Q: How does a nanobody grip a surface where aromatic and aliphatic side chains lie among amides and charges? It has to cover the greasy parts without stranding the polar groups. The target here is the RNA-binding protein Hfq from Cyanobacteriota.

Target sequence: MSEFETGLPSIRLIQSYIKDKEQVEIKLMTGDLLAGRIFWQDNSCICLVDPSEKQILISRSAIAYLKPNG

Starting nanobody: QVQLQESGGGLVQAGGSLRLSCAASERLSISYTVGWFRQGPGKEREFAAAITFFISYTYYADSVKGRFTISRDNDKNTVYLQMNSLKPDDTAVYYCAASEYLNFLLLGLEDYYDYWGQGTQVTVSS

Backbone model:
């Protein structure tokens, strides 16, 4: 279970963003563009903290792309 | 750098209880996870329990579910492992470990944890 999940490149890449406090952009399938840093992740969601320190819980299935902001 | 110190280990009879403590050298922020691992004689170190400081989410290895309870105090310096219904197979060196960067997918994995204590011996006699 956890070994399978930790083997995914996307999980490991996002963990590096969390550790580095990387600023990211997340494009949603709705067309919305969100920016901030990632606080945590689980198997269904990513928690983004925006510039006003608001926590936004984003479903993984709603993400079109996630990239470093810079 | 965070330093961790375990205490509360010792000799206990089967069926007994013991409470381990993990003291951190400084207050741990909301992003931290504290976990307990154990290494029995001739065995690889294995996960026992973890608690996240965010929402106090707890996660347990199947071998200890229902018998062990992990908790933390309000000042966020100390994490406890209450061990009930102890069996000889629970005999091990118990290690406290901490991770600064929250990830609910990695709570049971050794490489998730960056800071480790020295360990405390728990011996359960029959």
């Amino acid at each position: 279970m956890s070994e399978f999940e930790t083997g995914l490149p996307s999980i490991r890449l996002i963990q590096s963003y969390i550790k580095d406090k990387e600023q990211v952009e997340i494009k949603l399938m709705t067309g919305d563009l969100l920016a901030g840093r990632i606080f945590w992740q689980d198997n269904s969601c990513i928690c983004l903290v925006d510039p006003s320190e608001k926590q936004i819980l984003i479903s993984r299935s709603a993400i079109a792309y996630l990239k470093p902001n810079g | 750098q965070v330093q961790l110190q375990e205490s509360g280990g010792g000799l206990v009879q089967a069926g007994g209880s013991l409470r381990l403590s993990c003291a951190a050298s400084e207050r741990l922020s909301i992003s931290y996870t504290v976990g307990w691992f154990r290494q029995g004689p001739g065995k690889e170190r294995e996960f026992a329990a973890a608690i996240t400081f965010f929402i106090s989410y707890t996660y347990y290895a199947d071998s200890v579910k229902g018998r062990f309870t992990i908790s933390r105090d309000n000042d966020k310096n100390t994490v406890y492992l209450q061990m009930n219904s102890l069996k000889p197979d629970d005999t091990a060196v118990y290690y406290c470990a901490a991770s600064e960067y929250l990830n609910f997918l990695l709570l049971g994995l050794e490489d998730y944890y960056d800071y480790w204590g020295q360990g405390t011996q728990v011996t359960v006699s029959s």

A: All structures and binding outcomes here are computed predictions, not assay measurements. Numbering is sequential along each chain, with no antibody scheme.

At the start, the binder's Phe54 in CDR2 and Leu102 in CDR3 rest on the target's strand residues Phe39 and Trp40. CDR3 also runs along target Gln41, reaches the loop at Asp42 and Asn43, and meets a helix bearing Ile11, Gln15, Ile18 and Lys19.

Q: What happens with F54I+Y101R+L105S?

A: The design is predicted to bind far worse, and no reliable complex emerges. The binder gives up rings against target Phe39, Trp40, Ile18 and Lys19, plus a leucine lying against Ile11 and Gln41 through Asn43. Lost nonpolar surface is a plausible cause, though the changes cannot be separated.

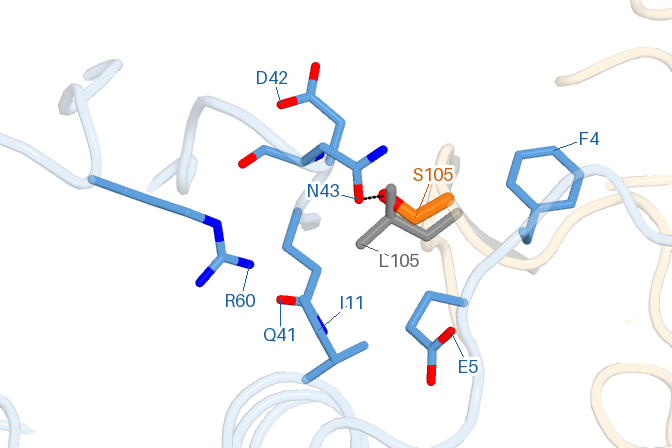
L105S is shown near target Ile11, Gln41, Asp42 and Asn43, with the old side chain gray, the new one orange and target residues blue. Each close-up shows one of several predicted models, with close polar atoms joined by dashes; a bond that most other predictions lack is treated as absent in the text.

Q: And Y101W+F104Y+L109N, all in CDR3?

A: This step is predicted to be damaging. Trp101 still covers target Ile18 and Lys19 and reaches Lys21, but lacks Tyr101's backbone hydrogen bond to Gln15. Tyr104 keeps the phenylalanine's contacts and adds packing on target Gln41, while position 109 stays peripheral. The missing bond may contribute.

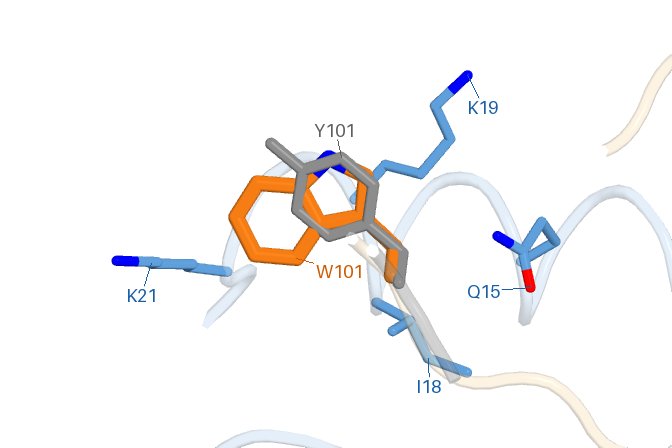
Y101W is shown beside target Gln15, Ile18, Lys19 and Lys21.

Q: What about two glutamines, Y101Q+L102Q?

A: The variant is predicted to bind worse, with its placement uncertain. Tyr101 had covered part of the target's helix, and Leu102 its Phe39 and Trp40. Flexible polar amides are probably poor substitutes against those hydrocarbon surfaces.

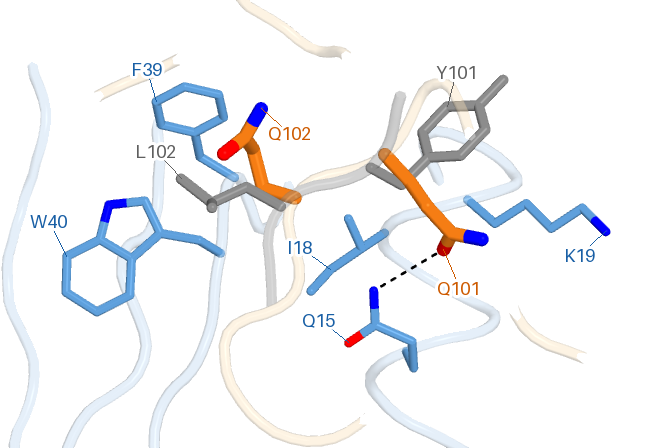
Y101Q+L102Q is shown with target Gln15, Ile18, Lys19, Phe39 and Trp40.

Q: How does I30L+F104I fare?

A: It is predicted to be severely damaging, leaving no dependable model of the new contacts. Ile30 in CDR1 had only grazed target Phe39, whereas Phe104 had lain against Trp40 and Asp42, with a main-chain hydrogen bond to Gln41's backbone. Trading that flat ring for branched isoleucine seems the likelier cause.

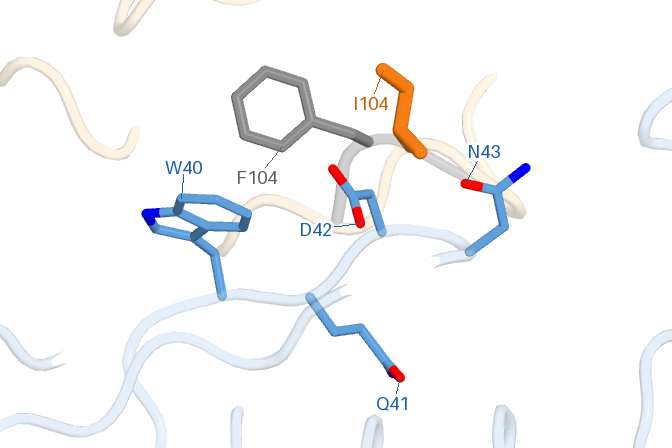
F104I is shown beside target Trp40, Gln41, Asp42 and Asn43.

Q: What does Y101W+L106T do?

A: The nanobody is predicted to bind much worse and has no clear docking position. In the starting design, Leu106 touches target Thr6 and Gln15, and shorter, polar threonine may leave them uncovered. The larger ring at 101 could also disturb the fit against the target's helix.

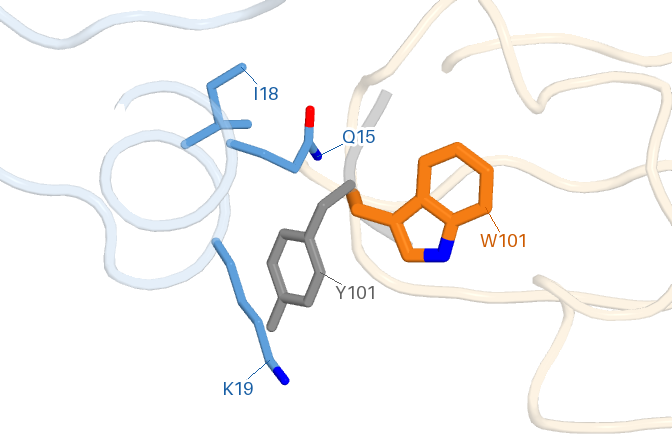
Y101W is shown against target Gln15, Ile18 and Lys19.

Q: And Y101S+L106M+Y112D?

A: These changes are predicted to be damaging. Ser101 retains target Lys19 but loses Ile18 and the bond to Gln15. Met106 keeps target Gln15 but loses Thr6, and position 112 trades a faint touch on Gln15 for one on Lys19. Thinner packing may explain the decline.

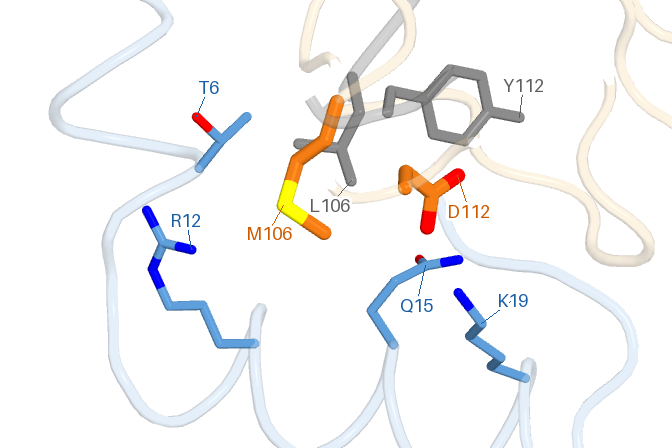
L106M+Y112D is shown with target Thr6, Arg12, Gln15 and Lys19.

Q: What comes of N103L+F104L?

A: The pair is predicted to be very damaging, and the complex is too uncertain to read. Leucine's side chain cannot reproduce Asn103's hydrogen bond to target Gln15, nor offer Phe104's aromatic face to target Trp40. Hydrophobicity alone apparently does not satisfy this stretch.

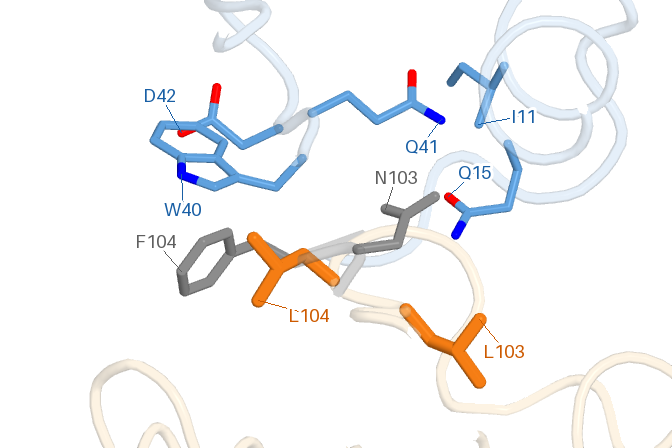
N103L+F104L is shown among target Ile11, Gln15, Trp40, Gln41 and Asp42.

Q: What about two added hydroxyls, F54Y+F104Y?

A: This is predicted to bind better and becomes the best design so far. Tyr54 stays on target Phe39 and Trp40 while adding packing and a hydrogen bond with Gln55. Tyr104 preserves the backbone bond to target Gln41 and now packs against that residue too, although Tyr101 loses its backbone bond to Gln15. Keeping both rings while reaching a polar neighbour plausibly helps, but neither change is isolated.

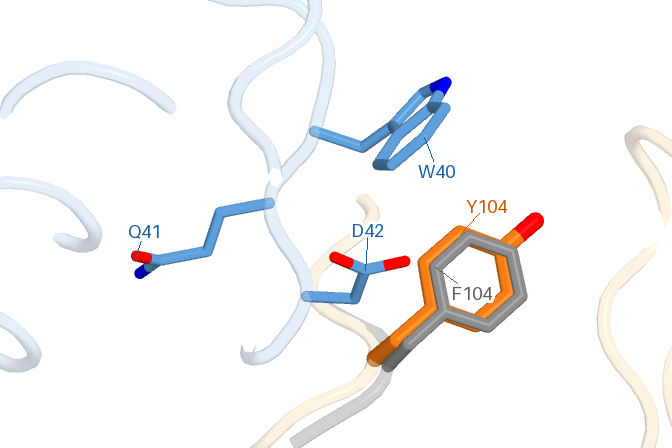
F104Y is shown beside target Trp40, Gln41 and Asp42.

Q: With those tyrosines carried forward, what does S31I+Y54W+Y101F do?

A: It is predicted to bind worse. Trp54 touches target Phe39 and Gln55 but loses Trp40 and the hydrogen bond, suggesting a poorer fit for the bigger ring. Phe101 packs as tyrosine did, and Ile31 loses serine's slight touch on target Phe39. New contacts from binder Tyr32 to target Phe39 and binder Tyr112 to target Gln15 apparently do not compensate.

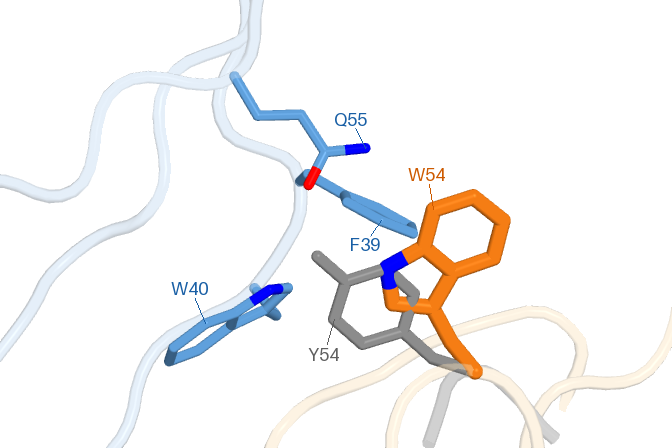
Y54W is shown with target Phe39, Trp40 and Gln55.

Q: And Y54F+L102M?

A: That step is predicted to be strongly damaging. Phe54 holds only target Phe39, losing Trp40 and Gln55, while Met102 contacts both target rings as leucine did. This points toward the missing hydroxyl, although methionine's flexibility may also carry a cost.

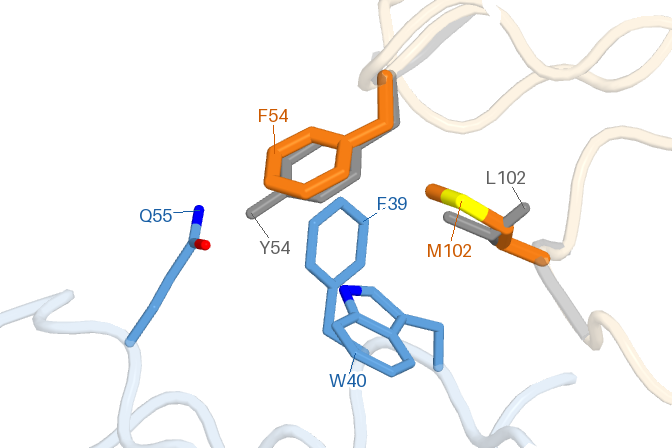
Y54F+L102M is shown against target Phe39, Trp40 and Gln55.

Q: How about Y101R+Y104F+D114E?

A: The result is predicted to bind far worse, with no settled arrangement on the target. Phe104 restores the starting residue, and Asp114 had merely brushed target Lys19. Suspicion falls on Arg101, which would replace a ring with a positive charge near that lysine.

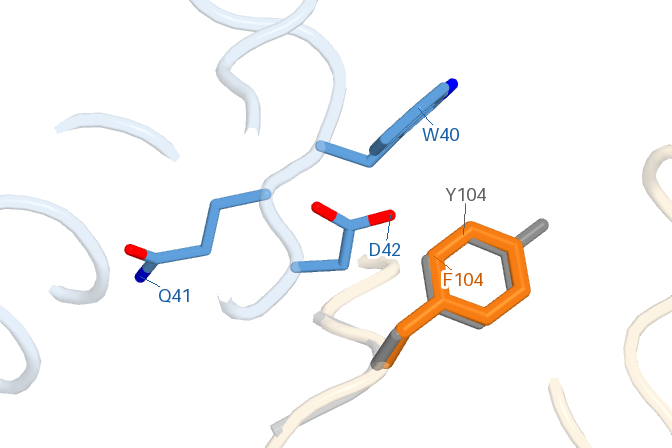
Y104F is shown next to target Trp40, Gln41 and Asp42.

Q: What happens with Y104S+L106F?

A: It is predicted to be highly damaging, and the new contacts cannot be assigned. Serine removes the ring covering target Trp40, Gln41 and Asp42, while phenylalanine may crowd Leu106's place by target Thr6 and Gln15. Either could unseat CDR3.

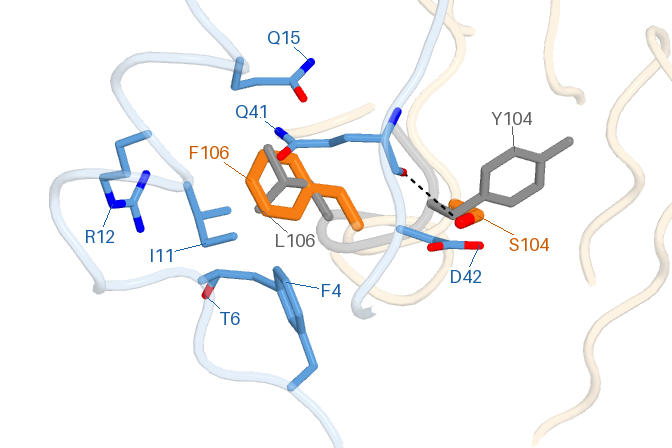
Y104S+L106F is shown with target residues including Thr6, Gln15, Gln41 and Asp42.

Q: And Y104N+L109Q?

A: This variant is predicted to bind much worse, without a trustworthy bound structure. Leu109 had only skimmed target Thr6 and Arg12, so the likelier problem is Asn104, a small amide replacing a broad ring against target Trp40.

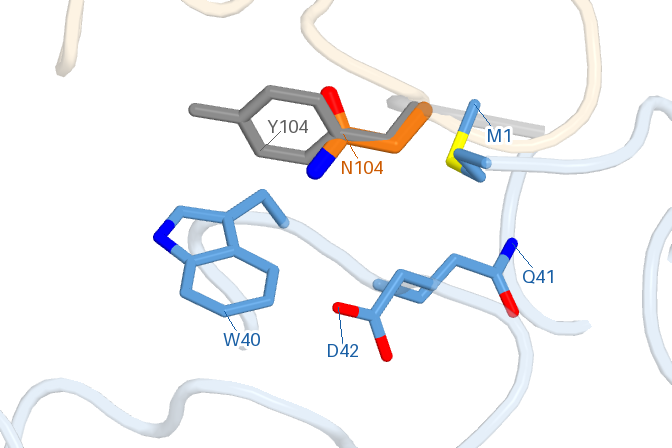
Y104N is shown near target Met1, Trp40, Gln41 and Asp42.

Q: What does L102F+Y104P+L109I give?

A: The combination is predicted to be severely damaging, and its geometry is unresolved. Proline removes the aromatic ring and the backbone NH at 104, where the binder's main chain pairs with target Gln41. Phe102 might also crowd target Phe39 and Trp40, whereas position 109 had little contact to lose.

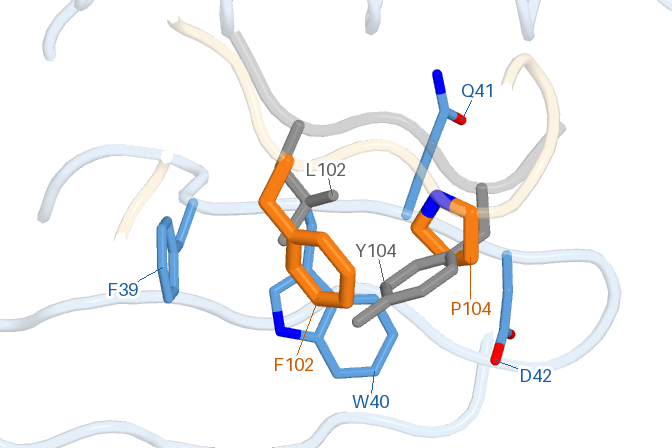
L102F+Y104P is shown along target Phe39, Trp40, Gln41 and Asp42.

Q: What about two acids, N103D+L109E?

A: They are predicted to be advantageous, giving a new best design so far. Asp103 adds a hydrogen bond to target Gln41, which asparagine had only packed against. Glu109 hardly touches target Thr6 and Arg12, though attraction to the arginine could act at a distance. Elsewhere, Tyr101 gains packing and a hydrogen bond with target Gln15, Leu105 reaches target Phe4, and Leu106 loses target Thr6. The credit could belong to either acid or both.

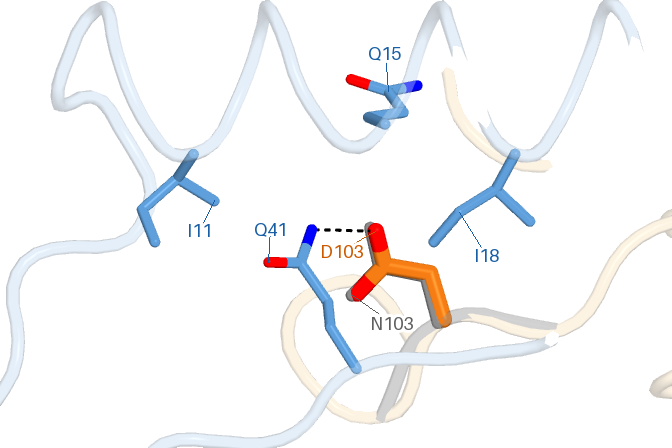
N103D is shown among target Ile11, Gln15, Ile18 and Gln41.

Q: From that design, how does E100D+Y101W+Y104F fare?

A: It is predicted to bind better, and all three changes are carried forward. Trp101 covers target Gln15, Ile18 and Lys19 without tyrosine's hydrogen bond. Phe104 keeps the same partners as Tyr104, and Asp100 just reaches target Lys21, where glutamate had no steady contact. Binder Ile30 settles on target Phe39, but binder Asp111 loses a salt bridge to target Arg12.

These mixed contacts do not clearly explain the gain. Trp101 also appears in two earlier steps predicted to be damaging, so its value may depend on its neighbours.

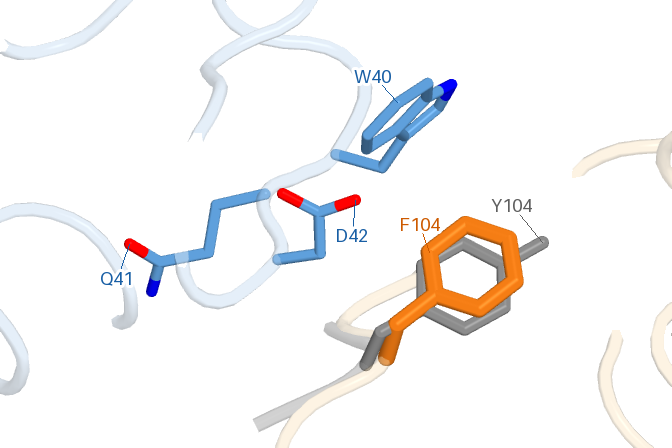
Y104F is shown against target Trp40, Gln41 and Asp42.

Q: And I30W+Y54F+F104L?

A: This step is predicted to be very damaging, yielding no credible complex. It removes the hydroxyl from Tyr54, a residue now hydrogen-bonded to target Trp40 and Gln55, and takes away the ring at 104. It also puts a bulky indole where Ile30 meets target Phe39. Any of these could contribute.

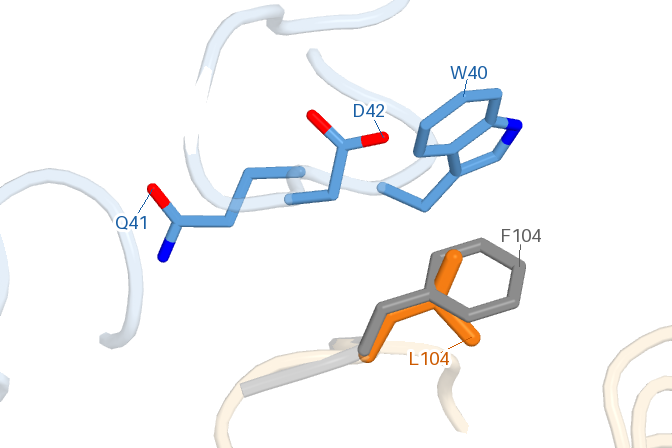
F104L is shown beside target Trp40, Gln41 and Asp42.

Q: What happens with Y54V+L106H?

A: The nanobody is predicted to bind far worse and cannot be placed reliably. Valine is probably too short to span target Phe39, Trp40 and Gln55, and its side chain cannot hydrogen-bond. Histidine brings a polar ring to Leu106's place against target Gln15.

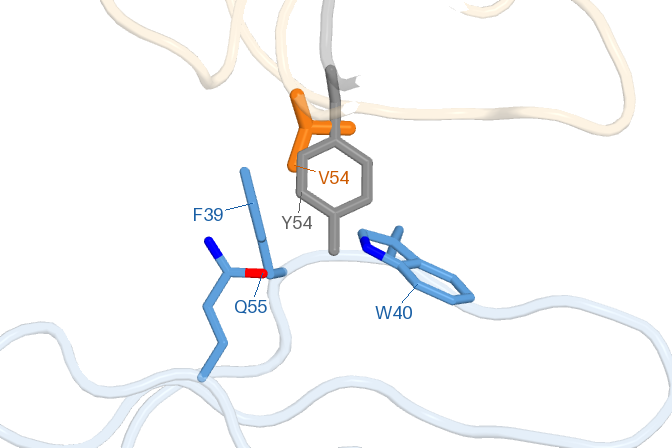
Y54V is shown with target Phe39, Trp40 and Gln55.

Q: Which design is best overall?

A: The one carrying F54Y+E100D+Y101W+N103D+L109E, with position 104 back at phenylalanine. It is predicted to bind far better than the start, and its interface is modelled with confidence.

Its sequence: QVQLQESGGGLVQAGGSLRLSCAASERLSISYTVGWFRQGPGKEREFAAAITFYISYTYYADSVKGRFTISRDNDKNTVYLQMNSLKPDDTAVYYCAASDWLDFLLLGEEDYYDYWGQGTQVTVSS

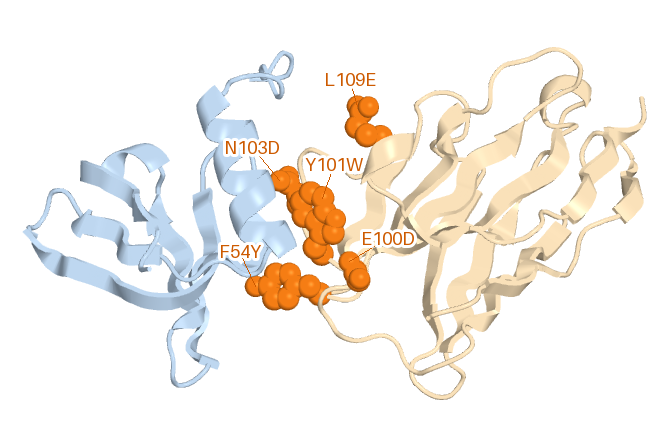
The whole final complex is shown with the target pale blue, the binder pale orange and side chains that differ from the start as orange spheres.

Q: So what does this target want from a binder?

A: The predictions favor covering the target's Phe39 and Trp40 while meeting the polar groups beside them. On the binder, that means tyrosine at 54, for packing plus hydrogen bonds to target Trp40 and Gln55, supported by Leu102 and Ile30. Position 104 suits phenylalanine or tyrosine, with its backbone paired to target Gln41, and Asp103 supplies another bond to that glutamine.

Against the target's helix, they favor tyrosine or, in the right surroundings, tryptophan at 101, with Leu105 on target Ile11 and the nearby loops and Leu106 on target Gln15. An acid at 109 may suit the edge near target Arg12.

They disfavor nonaromatic residues at 104, replacing Tyr54, arginine or nonaromatic polar residues at 101, and substituting the leucines at 102, 105 and 106. Because every step combines changes, each of these preferences is an inference.